An aspartate on a helix marked the middle of this site on an HD domain-containing protein from Streptomyces. Glutamates lay to one side of it, and leucines, an alanine and a tyrosine offered greasier surface nearby. The binder was a nanobody, numbered here sequentially along its chain, as is the target. Every structure and outcome below came from a model's prediction, and none was measured in a laboratory.

Target sequence: MELRSAEELMDLLYACPPDARAHALRTAALLRRRHPADKELQVAGLVHGIGRLLRPGGVDGAADPAADAVRALLGERVSRLLRQHAAPADGRLSEEDALSLRQAAEEARAAGFDAGVLEDWRTVLELVAAGNYRLRTVD

Starting nanobody: QVQLVESGGGLVQPRGSLRLSCAASGFTFRIVVMSWYRQAPGKEREMVSTILVEVGNTNYSDSVKGRFTISRDNAKNTVYLHMNSLKPEDTAVYYCNAHAGGRNPWGQGTQVTVSS

A model of the two together, with the target as the first chain:
Amino acid sequence: MELRSAEELMDLLYACPPDARAHALRTAALLRRRHPADKELQVAGLVHGIGRLLRPGGVDGAADPAADAVRALLGERVSRLLRQHAAPADGRLSEEDALSLRQAAEEARAAGFDAGVLEDWRTVLELVAAGNYRLRTVD
Amino acid sequence: QVQLVESGGGLVQPRGSLRLSCAASGFTFRIVVMSWYRQAPGKEREMVSTILVEVGNTNYSDSVKGRFTISRDNAKNTVYLHMNSLKPEDTAVYYCNAHAGGRNPWGQGTQVTVSS
């Protein structure tokens, strides 16, 4: 599935089960605290779990389609972070940011804090998408 | 205006089958997800099944896996819930839900009653 707009990505995130949505929000919040200027990394944290909704039949163990689903909308760096985050645990992570994403996602899984609401992230998603569009456009 | 209309509810015997329909109309944005929820008297509304409309990927709650099947007809903007091996605990009002264009509308619900 290729996401065509930030609105469609928000629709998908709102459709996630409440525990998955809470996990996504906590992951993004941790990355925002640790990397406040890196909006792409924060957004990668927000969307890292959508692959479970995008797999045929919802089964684990298939290639994570999240990277492909967001590439056109959110850009190559977000897509790459998601691919590297999905690598087997015993595989080497080639980037410090992919390690940061994995660590935040693991910590968020055990966490119980209130990370706010998904709607607070709409503007950040729109900014990342707009920045990617400008980089891709030829005039 | 966007609308979801459920149909197909009714009274059915234990171990019986039923098919619910949810017809969507008035949407100006692509529908990303459609879902079935249910609410029994005195209980919270719970997810039953979801489908990603474009790709057809489906998910089920543990209580209905292997018994219920969600399917779609994109030409008619309709999703179905095929319910088999029905149990008295499946008795509830079943609601259709969609996520499209930032909107999250609900249908009015259709009653399913499973009794001997």
């Amino acid at each position: 599935m290729e996401l065509r707009s930030a609105e469609e990505l928000m629709d998908l995130l709102y459709a996630c089960p409440p525990d998955a949505r809470a996990h996504a929000l906590r992951t993004a919040a941790l990355l925002r605290r640790r990397h406040p200027a890196d909006k792409e990394l924060q957004v990668a944290g927000l969307v890292h779990g959508i692959g479970r909704l995008l797999r045929p039949g919802g089964v684990d163990g298939a290639a994570d389609p999240a990277a492909d689903a967001v590439r056109a909308l959110l850009g190559e760096r977000v897509s790459r972070l998601l691919r590297q985050h999905a690598a087997p645990a015993d595989g080497r992570l080639s980037e410090e940011d992919a390690l940061s994403l994995r660590q935040a996602a693991e910590e968020a899984r055990a966490a119980g804090f209130d990370a706010g609401v998904l709607e607070d992230w709409r503007t950040v998603l729109e900014l990342v998408a707009a920045g990617n569009y400008r980089l891709r456009t030829v005039d | 205006q966007v609308q979801l209309v459920e149909s197909g509810g009714g009274l059915v015997q234990p171990r019986g089958s039923l098919r619910l329909s949810c017809a969507a109309s008035g949407f100006t944005f692509r529908i990303v997800v459609m879902s079935w929820y249910r609410q029994a008297p005195g209980k919270e509304r719970e997810m039953v099944s979801t489908i990603l409309v474009e790709v057809g990927n489906t998910n089920y709650s543990d209580s209905v896996k292997g018994r219920f099947t969600i399917s779609r007809d994109n030409a008619k903007n309709t999703v179905y819930l095929h319910m088999n091996s029905l149990k008295p605990e499946d008795t509830a009002v079943y609601y259709c839900n969609a996520h499209a264009g930032g909107r999250n509308p609900w249908g009015q619900g259709t009653q399913v009653t499973v009794s001997s």

That aspartate, Asp11, initially met the binder's CDR1 and CDR3, while CDR2 lay against the target's Met1 and the stretch from Leu54 to Pro56. Each variant was made from, and compared with, the best design so far, called the incumbent.

## Variant 1: N57Q

The CDR2 swap N57Q left predicted binding about the same. The binder's Asn57 had rested on the target's Arg55 and Pro56, and the longer glutamine rested on Leu54 and Pro56. One contact was traded for another, and the starting design remained the incumbent.

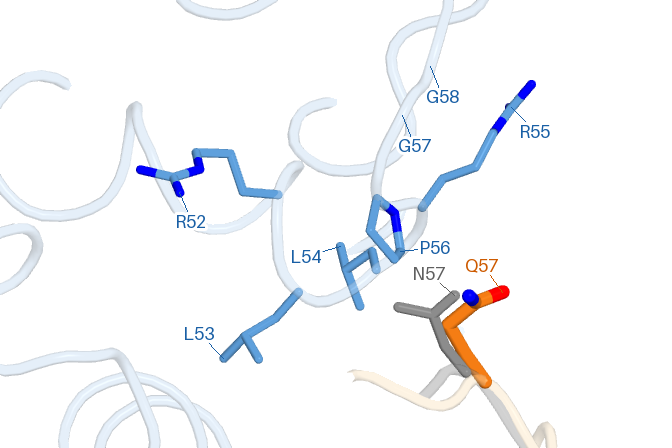
N57Q, with the old side chain in gray, the new one in orange and target residues, including Leu54, Arg55 and Pro56, in blue. Each close-up shows one of several predicted models, with close polar atoms joined by dashes; the text follows the consensus of the predictions, so the two can differ.

## Variant 2: V32K and E54M

Together, V32K and E54M were predicted to weaken binding greatly. In CDR1, Val32 had packed against the target's Glu8 and Asp11, while Glu54 in CDR2 only grazed the target's Arg4. Lysine might seem suited to those acids, but the variant found no reliable binding position, and neither swap could be blamed alone.

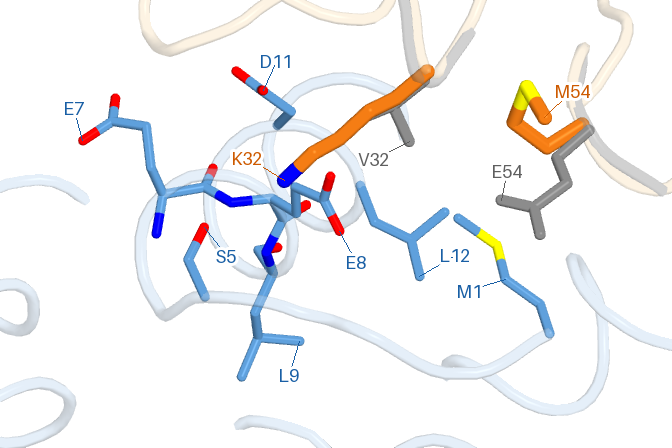
V32K and E54M laid onto the earlier design's pose, near the target's Met1, Glu8, Asp11 and Leu12.

## Variant 3: L52I

With L52I in CDR2, the modelled interaction got stronger. Leucine had touched the target's Leu54, whereas isoleucine, which branches closer to the backbone, lay on Leu12 and Leu53 and probably fitted that hydrophobic patch better. The binder's Val32 also gained the target's Met1, though His99 lost Ala15. This variant became the incumbent.

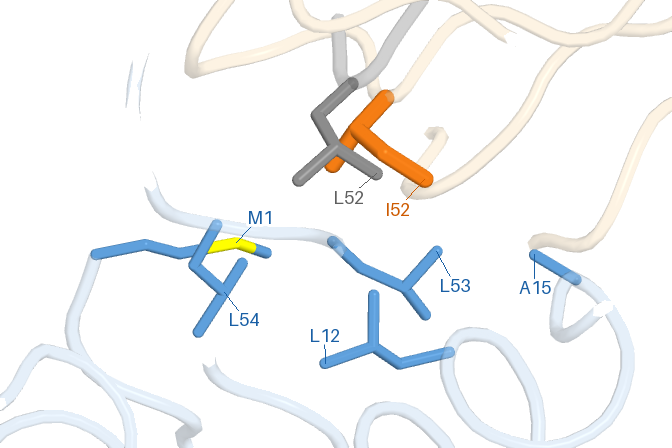
L52I beside the target's Leu12, Leu53 and Leu54.

## Variant 4: N57D and G102A

The calculation strongly disfavored N57D combined with G102A. In the incumbent, Asn57 now hydrogen-bonded to the backbone of the target's Leu53 and Arg55, and the backbone of Gly102 in CDR3 bonded to Asp11. The variant could not be placed with confidence. Aspartate lacks asparagine's side-chain hydrogen-bond donor and alanine restricts a loop, so either may have been responsible.

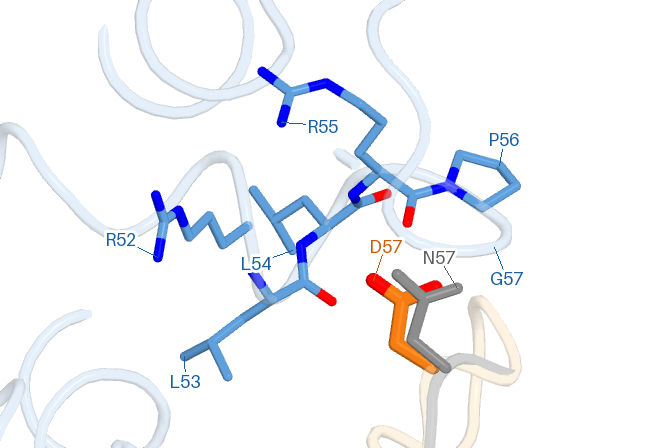
N57D laid onto the earlier design's pose, near the target's Leu53 and Arg55.

## Variant 5: N57T and H99R

Pairing N57T with H99R was expected to hurt badly. Threonine kept both of asparagine's hydrogen bonds, and arginine in CDR3 packed on the target's Asp11 and Tyr14 as histidine had. The visible loss lay elsewhere, as the binder's Val32 came away from Asp11 and Leu12. Contacts at the swapped positions did not explain the drop.

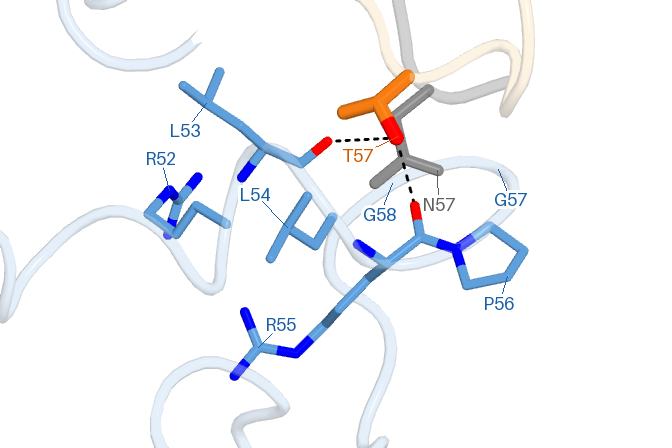
N57T beside the target's Leu53 and Arg55.

## Variant 6: V32R

V32R alone was predicted to impair binding severely. Valine had nestled among the target's Met1, Glu8, Asp11 and Leu12, but arginine held no lasting contact, and the binder's Ile31 took up Met1 and Glu8. Despite the acids around it, this spot appeared to need compact nonpolar packing more than a positive charge.

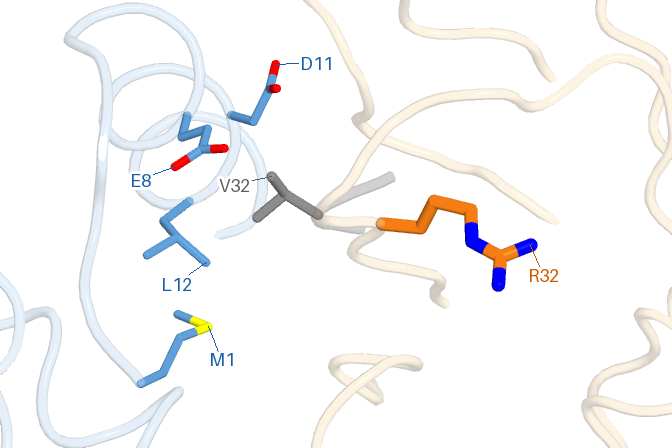
V32R among the target's Met1, Glu8, Asp11 and Leu12.

## Variant 7: V32L and V33P

The modelled interaction got much weaker with V32L and V33P. The two CDR1 valines had covered the target's helix from Glu8 to Ala15, and no dependable binding position emerged without them. Leucine may have had an awkward shape, or proline may have distorted the backbone.

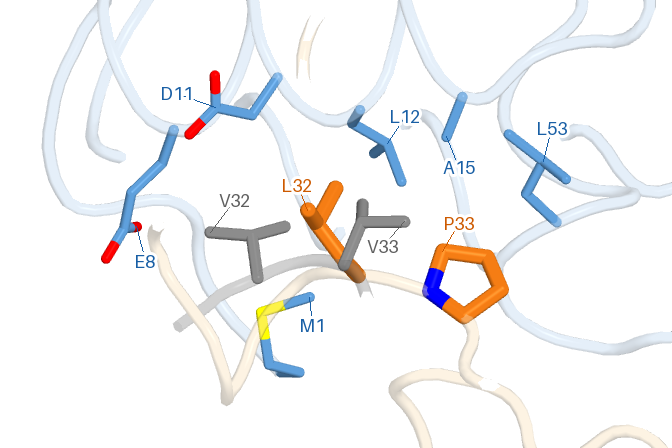
V32L and V33P with the target's Glu8, Asp11, Leu12 and Ala15.

## Variant 8: I52F and N57Y

I52F and N57Y, both in CDR2, were heavily disfavored by the calculation. Phenylalanine kept isoleucine's contacts with the target's Leu12 and Leu53 and added Ala15. Tyrosine lay on Leu53 and Gly58 but made neither of asparagine's hydrogen bonds. That loss, or crowding by two rings, could have outweighed the added packing.

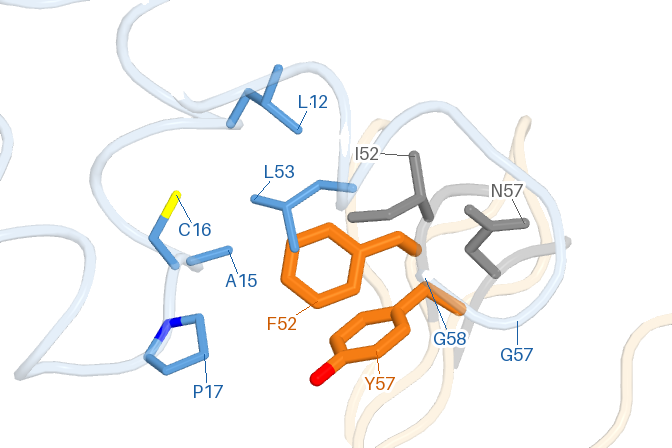
I52F and N57Y near the target's Leu12, Ala15, Leu53 and Gly58.

## Variant 9: R30Y and V55L

R30Y with V55L was predicted to weaken binding sharply. Arg30 in CDR1 had formed a salt bridge with the target's Glu8, bonded to the Glu2 backbone and packed on Arg4 despite their like charges. Tyrosine merely brushed Arg4. In CDR2, leucine added Met1 to valine's contact with Leu54, but the binder's Val32 lost Met1 and Asn57 lost one hydrogen bond. Removing the arginine was a plausible cause, though not isolated here.

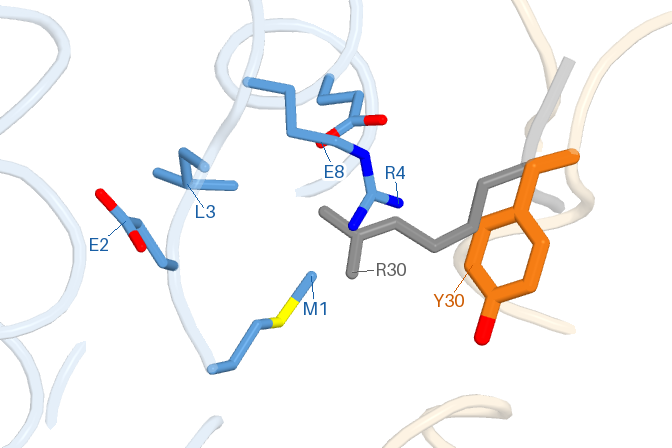
R30Y near the target's Glu2, Arg4 and Glu8.

## Variant 10: N57L and G102K

N57L and G102K together were expected to hurt considerably. Leucine lay along the target's Leu54, Arg55 and Pro56, without asparagine's hydrogen bonds. Lysine rested on Glu7, and the backbone bond from glycine to Asp11 disappeared. Both positions had exchanged directional bonds for simple packing, apparently a poor trade.

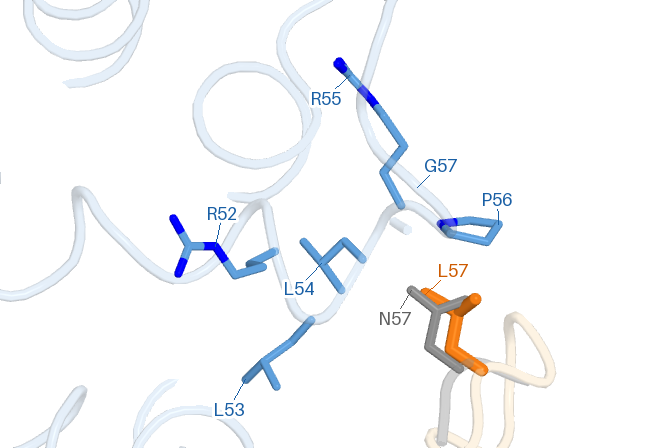
N57L beside the target's Leu53, Leu54, Arg55 and Pro56.

## Variant 11: N57T

On its own, N57T was predicted to improve binding. Threonine kept the packing and backbone hydrogen bond with the target's Leu53 and gave up the bond to Arg55. The contacts alone did not explain the gain, although a less flexible side chain may have helped. This variant became the incumbent, and it pointed to H99R as the harmful swap in variant 5.

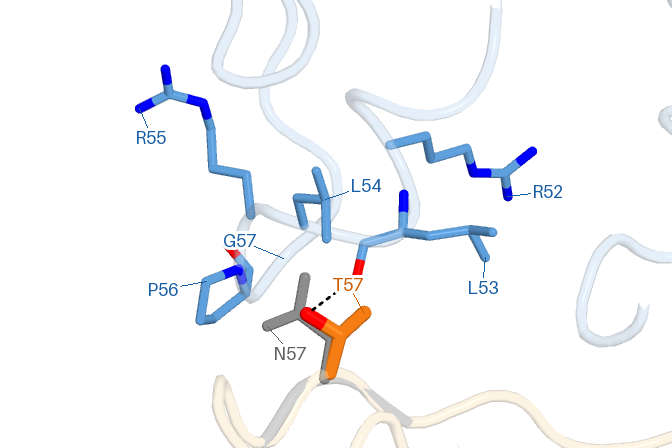
N57T near the target's Leu53 and Arg55.

## Variant 12: H99I

H99I made the modelled interaction far weaker. The binder's histidine had packed on the target's Asp11 and Tyr14, while isoleucine kept Asp11 and exchanged Tyr14 for Ala15. Since arginine had apparently hurt even while touching Tyr14, histidine's compact, polar ring may have mattered more than any single contact.

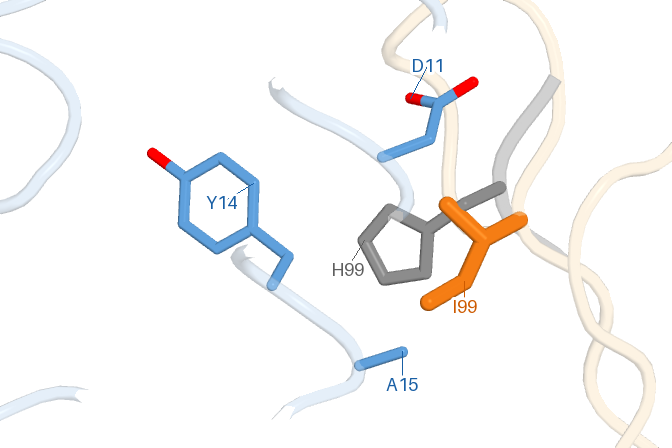
H99I beside the target's Asp11, Tyr14 and Ala15.

## Variant 13: V32I and V33S

The calculation favored V32I together with V33S. Isoleucine kept valine's contacts with the target's Met1, Glu8, Asp11 and Leu12, perhaps filling the space more fully. Serine only skimmed Asp11 and Ala15, where valine had packed on Ala15, and the binder's Val55 gained Met1. The credit could not be divided, and both swaps passed into the new incumbent.

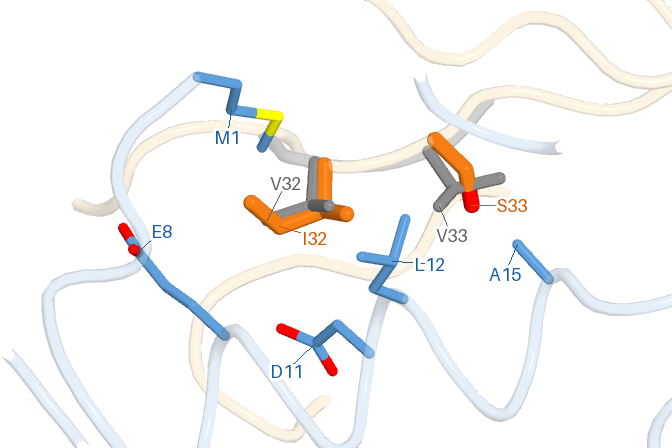
V32I and V33S with the target's Met1, Glu8, Asp11, Leu12 and Ala15.

## Variant 14: I52L and V55T

I52L with V55T was predicted to impair binding. Leucine still touched the target's Leu12 and Leu53. Threonine kept Leu54 and added a hydrogen bond to the Leu53 backbone, and the binder's Asn59 reached Pro17. However, binder positions 32 and 55 both lost the target's Met1. That may have been costly, as may undoing the earlier L52I swap.

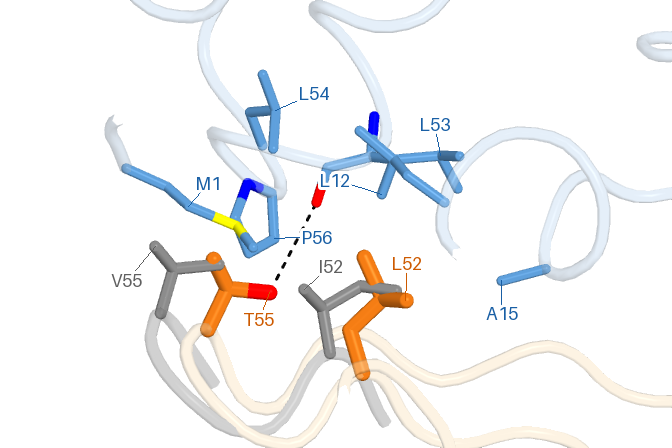
I52L and V55T near the target's Met1, Leu12, Leu53 and Leu54.

## Variant 15: R30S

R30S was expected to hurt greatly. Serine hardly reached the target's Glu8, so arginine's salt bridge, its bond to Glu2 and its packing on Arg4 all vanished. The binder's Ile32 and Val55 also lost Met1, suggesting that the arginine had helped hold the target's N-terminus against the binder.

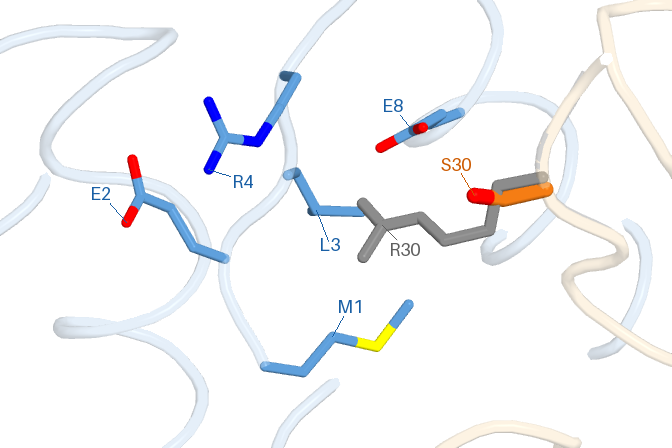
R30S near the target's Met1, Glu2, Arg4 and Glu8.

## What the target wants

The best design was variant 13, carrying V32I, V33S, L52I and N57T. Its interface was modelled with confidence, and it was predicted to bind far better than the start.

Final nanobody: QVQLVESGGGLVQPRGSLRLSCAASGFTFRIISMSWYRQAPGKEREMVSTIIVEVGTTNYSDSVKGRFTISRDNAKNTVYLHMNSLKPEDTAVYYCNAHAGGRNPWGQGTQVTVSS

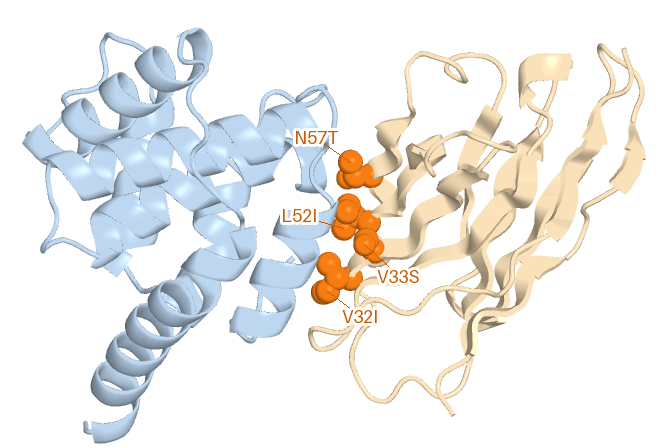
The final complex, with the target in pale blue, the binder in pale orange and side chains that differ from the start as orange spheres.

The predictions favored arginine at binder position 30, reaching the target's Glu8 and Glu2 backbone. They favored compact, branched hydrophobic side chains at the core: Ile32 against Met1, Glu8, Asp11 and Leu12, Ile52 against Leu12 and Leu53, and Val55 against Met1 and Leu54. Threonine suited position 57, where it bonded to the Leu53 backbone, and serine was accommodated at 33. In CDR3, the favored design kept His99 on Asp11 and Tyr14, with Gly101 and Gly102 offering their backbones to Asp11.

The clearest things to avoid were replacing Arg30 or His99 and putting a long, positive side chain at 32. Aromatic rings at 52 and 57, proline at 33 and substitutes for Gly102 also appeared in disfavored variants, but only in paired swaps, so those warnings were less certain.